# Substitutions in a nanobody against a TubC docking domain protein

The target was a TubC N-terminal docking domain-containing protein from Comamonadaceae, possibly just one domain of it.

Target sequence: MTPESILELLWAQGFTVCLVERYRLAVSPASTLQDSQRELLRANKAAIVAALREADSIIADLLKAAMLACDHHGDNPAAREAMCADCLATPPHLRADLLAHFKQTYRGQA

Starting nanobody: QVQLVESGGGLVQAGGSLRLSCAASGSIGSNNEMGWYRQAPGKQRELVAAIDDDDLETYADSVKGRFTLSRDNAKNTVYLQMNSLKPEDTAVYYCNVKDDGDYWGQGTQVTVSS

Structure prediction before any mutation:
Amino acid sequence: MTPESILELLWAQGFTVCLVERYRLAVSPASTLQDSQRELLRANKAAIVAALREADSIIADLLKAAMLACDHHGDNPAAREAMCADCLATPPHLRADLLAHFKQTYRGQA
Amino acid sequence: QVQLVESGGGLVQAGGSLRLSCAASGSIGSNNEMGWYRQAPGKQRELVAAIDDDDLETYADSVKGRFTLSRDNAKNTVYLQMNSLKPEDTAVYYCNVKDDGDYWGQGTQVTVSS
């Protein structure tokens, strides 16, 4: 399985998977995590870490693109905060699509 | 054999912080897991956080984002940093080490007052 499909599967099963200090995986909830799911994470750890690091690297660009969109529309501070929250709530495996959408919609960013 | 020495519990106001420590003495085998469980009066013991020898961390949903587990391999010590504490975090916290054996600390009381 690809790391993105593993993340999608676990997300659909109700788990949160994230990085700790850029190199370790943290998973919650612990109480429902089965041995087969632990084995899936362990066997694919490097690929999942790389995918999550890439998703983290996109966040700065995603927020920058979202703020340029807010600048274009003259959004007030409350609307900007809501946009930031929406971007940060985007699951890691979907962030690249959202960034591409902003870039396509607001061509000619500085 | 593995002996576990826990410290860092106590009484704290809601919103406060505590740091639990668990030092393991003796030889810890490969394929180990170190972590913390807790038990509140009248409730079953639950896994709070654990880290295995591949550095996979697991957390209870009720503590994610508030509690952070770390370890110092040179000291064979695992830490639990507990921030934004709530009254429902009140429990006895037990250090646990699993390898070929299964070892438990005596527990340290954490009490969070409103």

The starting design, a 114-residue VHH, could not be placed on the target with confidence. Nothing was measured experimentally; all structures and binding effects were computational predictions. Each mutant was made from and compared with the reference, the best design up to that point. Substitutions always refer to the binder, and residues are numbered sequentially along each chain.

## Side chains of CDR2 and CDR1

With Y59->F, predicted binding held about steady. This CDR2 substitution removed a hydroxyl and kept the aromatic ring. Neither version had a reliable pose, so no contacts could be compared, and the starting design remained the reference.

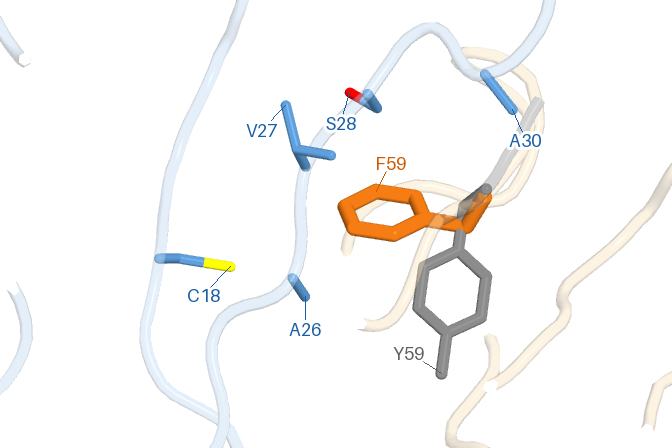
Y59->F near target A26, V27 and S28, with the old side chain in gray, the new one in orange and target residues in blue. Dashes in these pictures mark polar contacts in a single prediction; the text counts only contacts that most of the models share.

The bottom line on L56->Y was poorer predicted binding. A large aromatic side chain replaced an aliphatic one in CDR2, but the placement stayed uncertain and gave no structural explanation. The mutant was dropped.

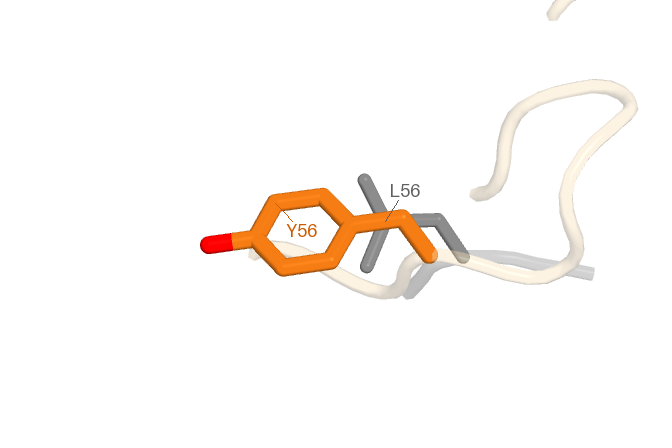
L56->Y, with the old binder laid onto the new pose and no target residue near enough to draw.

Were the binder to take on E33->K + L56->N + Y59->Q, the predicted result would be a loss of binding. The set reversed a charge in CDR1 and put polar amides in place of leucine and tyrosine in CDR2. No dependable pose emerged, the loss could not be assigned to any one change, and none was kept.

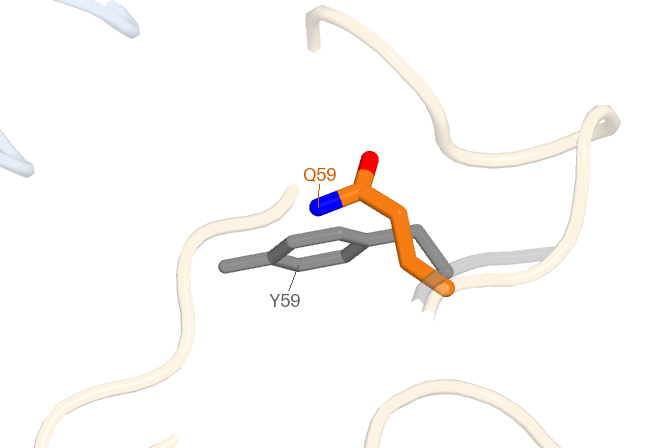
Y59->Q, with the old binder laid onto the new pose and no target residue within drawing range.

With L56->V, modelled binding weakened. Valine kept the position hydrophobic but shortened its reach. The pose was still too uncertain to show why that mattered, and leucine stayed.

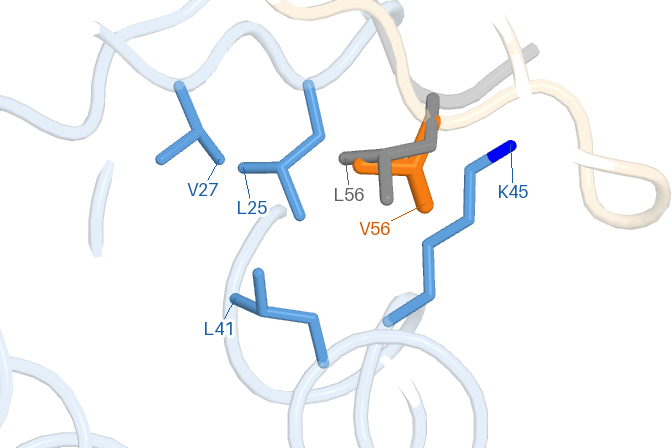
L56->V with target L25, V27, L41 and K45.

For D52->T, the bottom line was weaker predicted binding. CDR2 gave up a negative charge for a small neutral side chain, although no particular lost contact could be identified without a settled pose. Aspartate was retained.

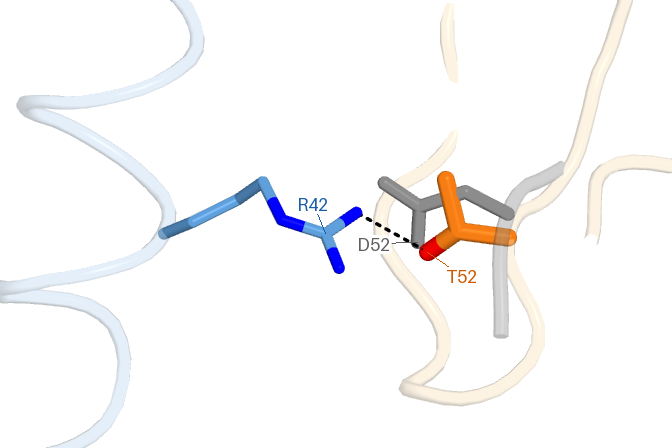
D52->T with target R42.

Putting T58->W into the binder resulted in a computed loss of binding. Tryptophan added considerable bulk to CDR2, but the unresolved placement left it open whether crowding was the cause. The mutant was set aside.

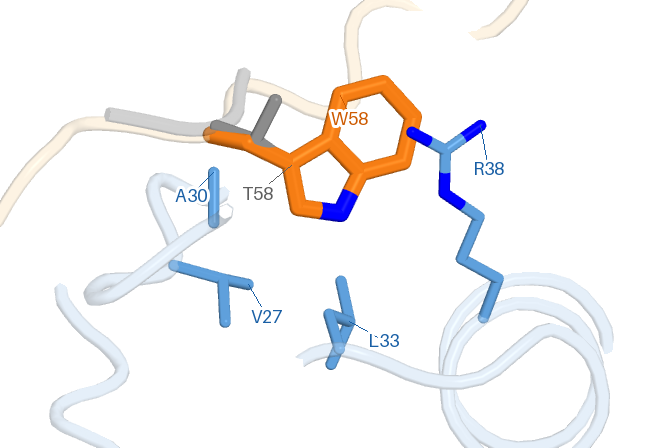
T58->W with target V27, A30, L33 and R38.

## CDR1 and the middle of CDR2

With N31->M, predicted binding stayed roughly level. The longer, nonpolar side chain in CDR1 found no lasting contact with the target, consistent with the lack of effect. The reference did not change.

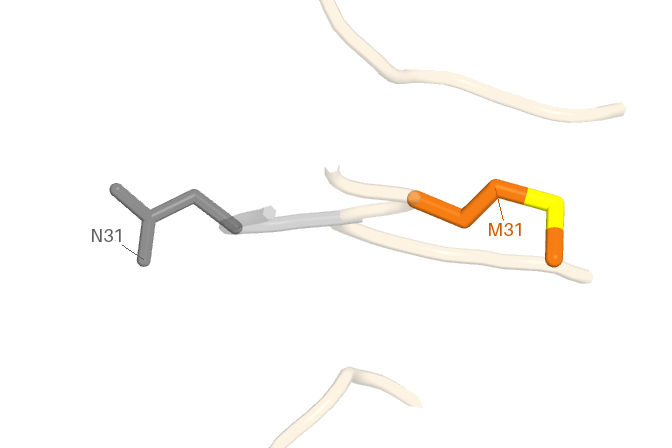
N31->M, with the old binder laid onto the new pose and no target residue close enough to show.

The bottom line on D55->P was essentially unaffected binding in the model. Proline removed a charge and restricted the CDR2 backbone, yet the binder still had no well-defined position. It was not carried forward.

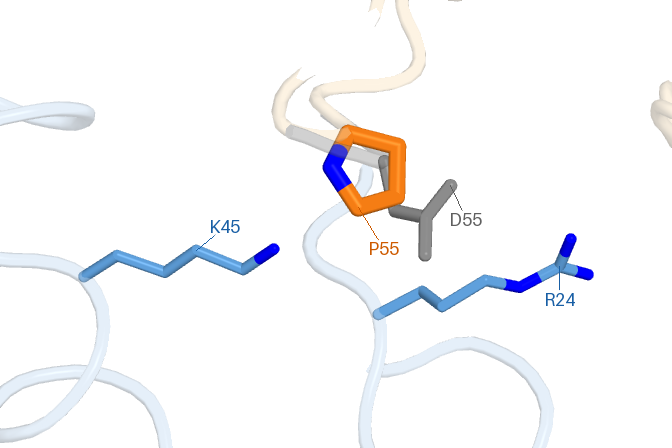
D55->P with target R24 and K45.

Giving the binder E57->L resulted in better predicted binding, and a confident pose appeared. L57, in CDR2, rested against target V20, R24 and A26, while its backbone hydrogen-bonded to the backbone of target L25 and V27, as in the pairing of β-strands. Leucine probably suited the nonpolar surface formed by valine, alanine and the arginine's aliphatic stem better than a charged glutamate had. This mutant became the reference.

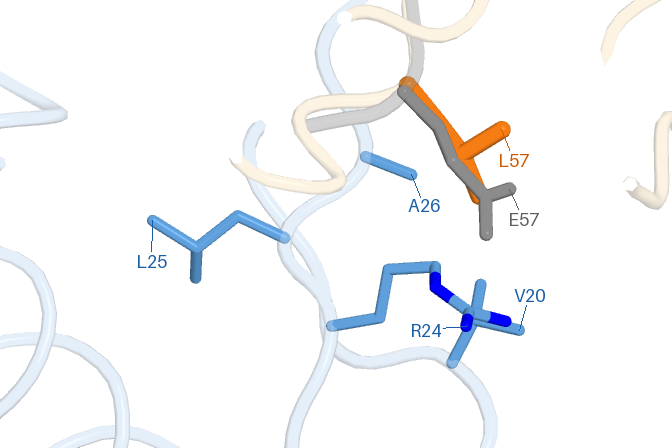
E57->L with target V20, R24, L25 and A26.

With D52->W, predicted binding weakened sharply. In the reference, D52 formed a salt bridge with R42 on a target helix; with tryptophan, the pose was no longer reliable. Both this bulky replacement and the small threonine had done worse, which suggested that the negative charge mattered. D52 stayed.

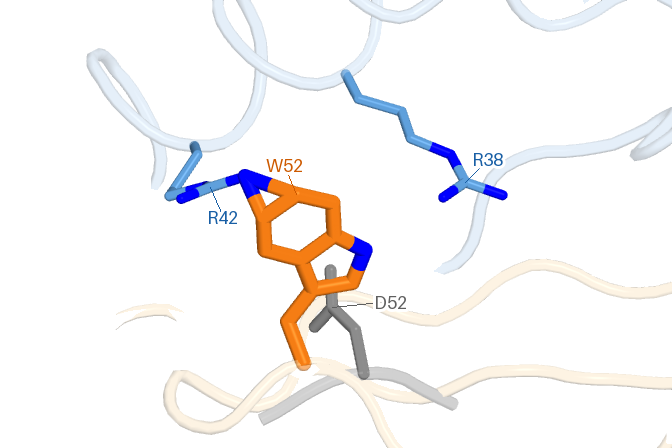
D52->W with target R38 and R42.

For L57->V, the bottom line was poorer modelled binding. Leucine's packing on target V20, R24 and A26 and its backbone pairing gave way to an uncertain placement. Valine generally favors strands, but here it may have been too short to cover the patch. Leucine was kept.

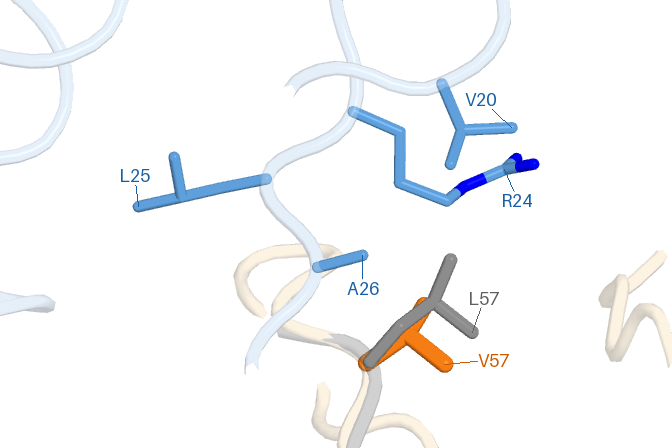
L57->V with target V20, R24, L25 and A26.

Were the binder to take on L56->V in this background, the predicted result would be a large loss of binding. L56 had lain against target L25 and R38, between the strand and the helix, whereas the valine mutant could not be placed with confidence. The shorter side chain probably left that space underfilled. It was rejected again.

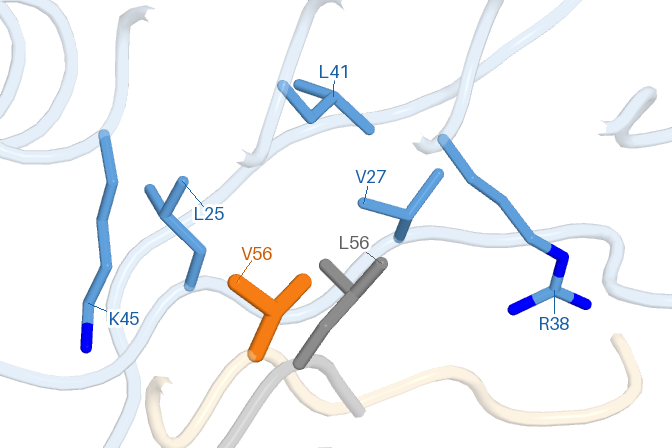
L56->V with target L25, V27, R38, L41 and K45.

## Around the target's helix and strand

With E33->H, computed binding held about steady. E33 in CDR1 had formed a salt bridge with target R38, and histidine made no persistent contact in its place. That bridge therefore appeared dispensable, perhaps because exposed ion pairs gain little over contact with water. With no advantage from histidine, E33 remained.

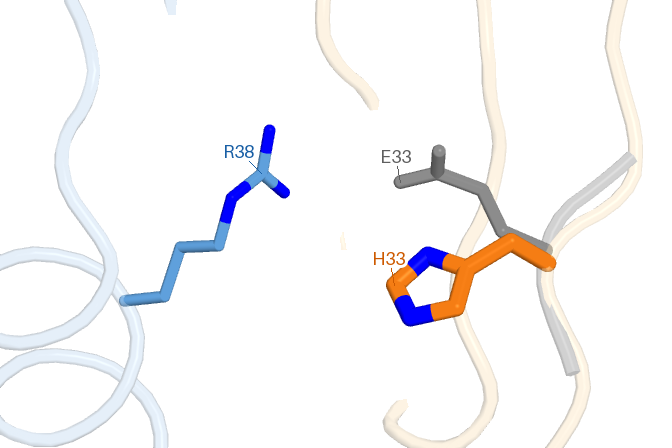
E33->H with target R38.

The bottom line on D54->K was improved predicted binding. D54, in CDR2, had packed against target R42, formed a salt bridge with it and hydrogen-bonded through its backbone to target K45. Lysine gave up the bridge but preserved the packing and the backbone bond. Meanwhile, binder D53 picked up a salt bridge to R42, and binder T58 settled against target V27.

A positive charge beside an arginine was not an obvious gain. One reading was that it eased repulsion within the binder's run of aspartates from 52 to 55, while D53 took over the pairing. The mutant became the reference.

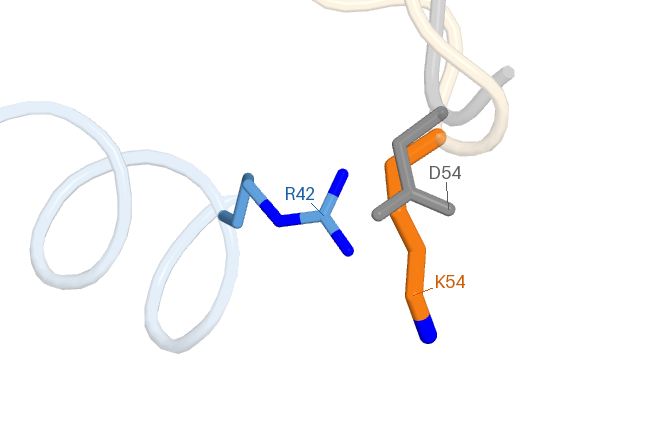
D54->K with target R42.

Introducing Y59->F into this reference resulted in an improvement in predicted binding. Like tyrosine, phenylalanine lay against target A26 and made backbone hydrogen bonds with target V27 and A30. What was new was a backbone hydrogen bond from binder framework residue L69 to target R24. Losing the hydroxyl may have let the surfaces sit more snugly, though the ring's own contacts did not explain the gain. The same substitution had been neutral in the starting design, so its value seemed to depend on an established pose. F59 joined the reference.

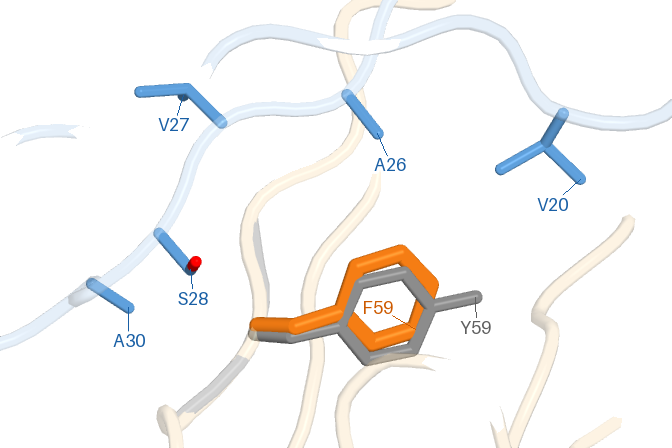
Y59->F with target V20, A26, V27, S28 and A30.

With N31->D, predicted binding was about the same. N31 had only grazed target R42, and aspartate formed no stable contact despite its complementary charge. As with methionine, the position seemed too peripheral to matter much. Asparagine stayed.

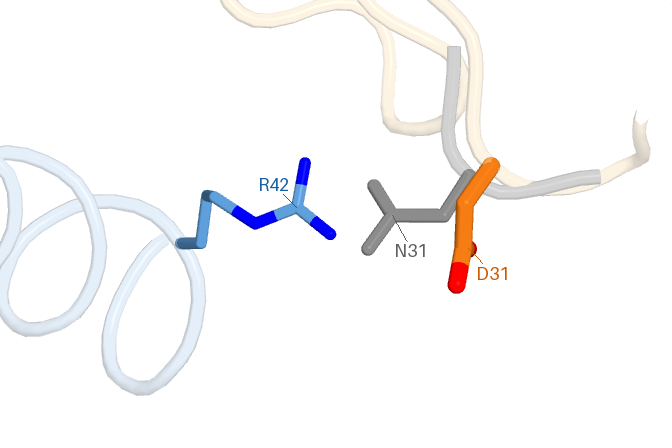
N31->D with target R42.

## Binder positions 56 to 58, and CDR3

For L56->I + T58->A + D102->N, the bottom line was improved modelled binding. L56, which by now touched target L25 and L41, became an isoleucine lying along the helix against L41, R42 and K45. T58 had contacted target V27 and A30, and alanine kept only A30. Position 102, in CDR3, had no steady contact before or after. Elsewhere, binder N31 gained a hydrogen bond to target R42, and framework K64 moved its hydrogen bond from target T16 to S28.

The CDR2 changes may have reseated the loop against the helix, but no substitution was tested alone, so none could be credited individually. All three entered the reference.

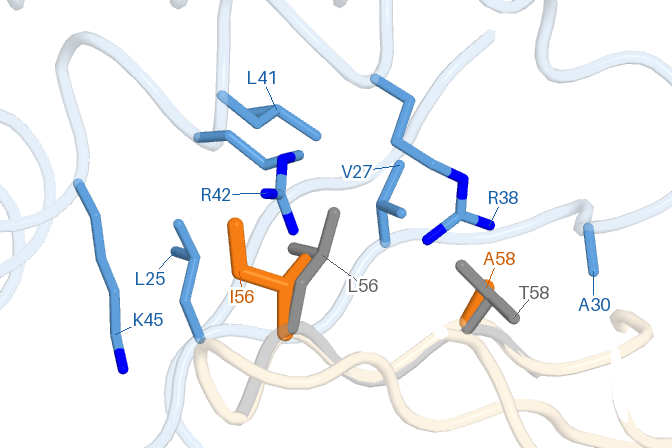
L56->I + T58->A with target L25, V27, A30, R38, L41, R42 and K45.

Were the binder to take on I56->Y, the predicted result would be a severe loss of binding. Isoleucine's fit against target L41, R42 and K45 was replaced by an unreliable pose. Tyrosine had also done worse here in the starting design. Together with the valine results, this suggested a space suited to a medium-sized aliphatic side chain. I56 was retained.

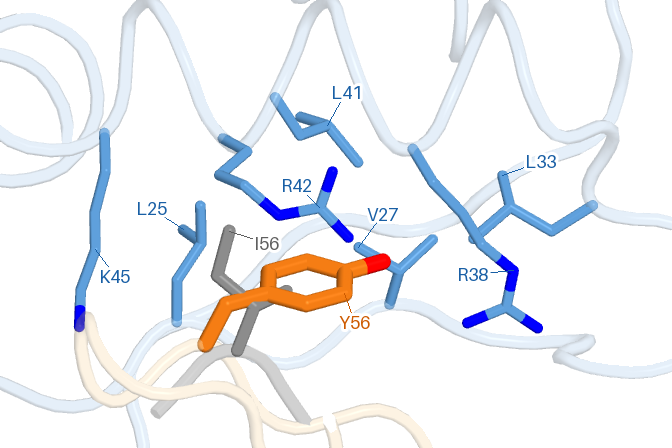
I56->Y with target L25, V27, L33, R38, L41, R42 and K45.

With L57->Y, predicted binding weakened greatly. Tyrosine preserved the backbone pairing with target L25 and V27 and still touched R24 and A26, but it lost V20. Binder D55 gained packing on target R24, and binder F59 on V27 and S28, while the hydrogen bonds from binder K64 to S28 and from binder L69 to R24 disappeared. The ring probably could not sit where leucine had and shifted the interface, with the added contacts failing to compensate. Leucine stayed.

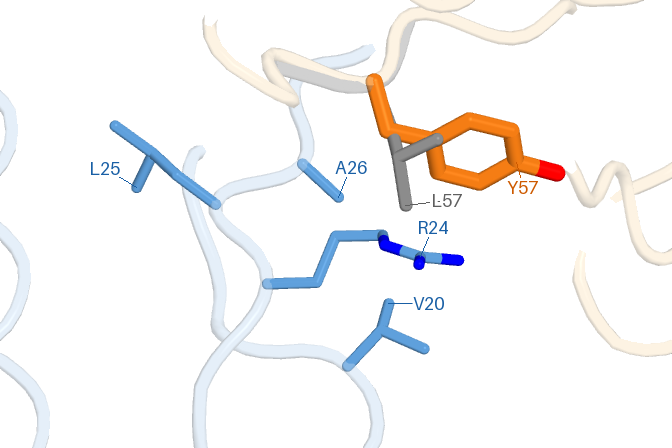
L57->Y with target V20, R24, L25 and A26.

## What the target wants from a binder

The best design carried D54->K + L56->I + E57->L + T58->A + Y59->F + D102->N. It had a confident pose and far better predicted binding than the start.

Final sequence: QVQLVESGGGLVQAGGSLRLSCAASGSIGSNNEMGWYRQAPGKQRELVAAIDDKDILAFADSVKGRFTLSRDNAKNTVYLQMNSLKPEDTAVYYCNVKDDGNYWGQGTQVTVSS

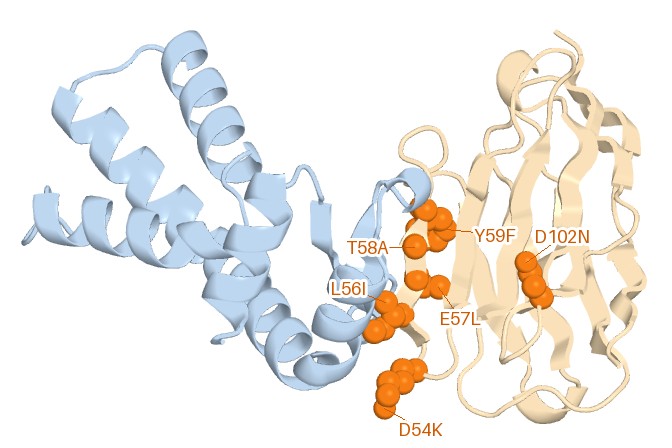
The whole final complex, with the target in pale blue, the binder in pale orange and side chains that differ from the start as orange spheres.

The predictions favored an interface carried by CDR2, with the backbone of binder residues 57 and 59 paired along the target stretch from L25 to A30. Position 57 called for leucine against target V20, R24 and A26; glutamate, valine and tyrosine all did worse. Position 56 suited isoleucine or leucine near target L41, while valine and tyrosine were unfavorable. Phenylalanine was preferred to tyrosine at 59 once the pose was established. At 58, beside target A30, small side chains were accommodated, and tryptophan did worse in the starting design.

Against the target's basic helix, the predictions favored well-placed negative charge: binder D52 and D53 paired with R42, yet lysine outperformed aspartate at 54. Binder D55 also formed a salt bridge with target R24 on the strand. Framework residues completed the interface, with L47 on target A30, D61 at S28 and P29, K64 at S28 and the L69 backbone at R24. CDR1 positions 31 and 33 tolerated the single substitutions tried.

The changes to avoid, according to the predictions, were removing the charge at 52, shortening 56 or 57 to valine, and placing large aromatic rings at 56, 57 or 58.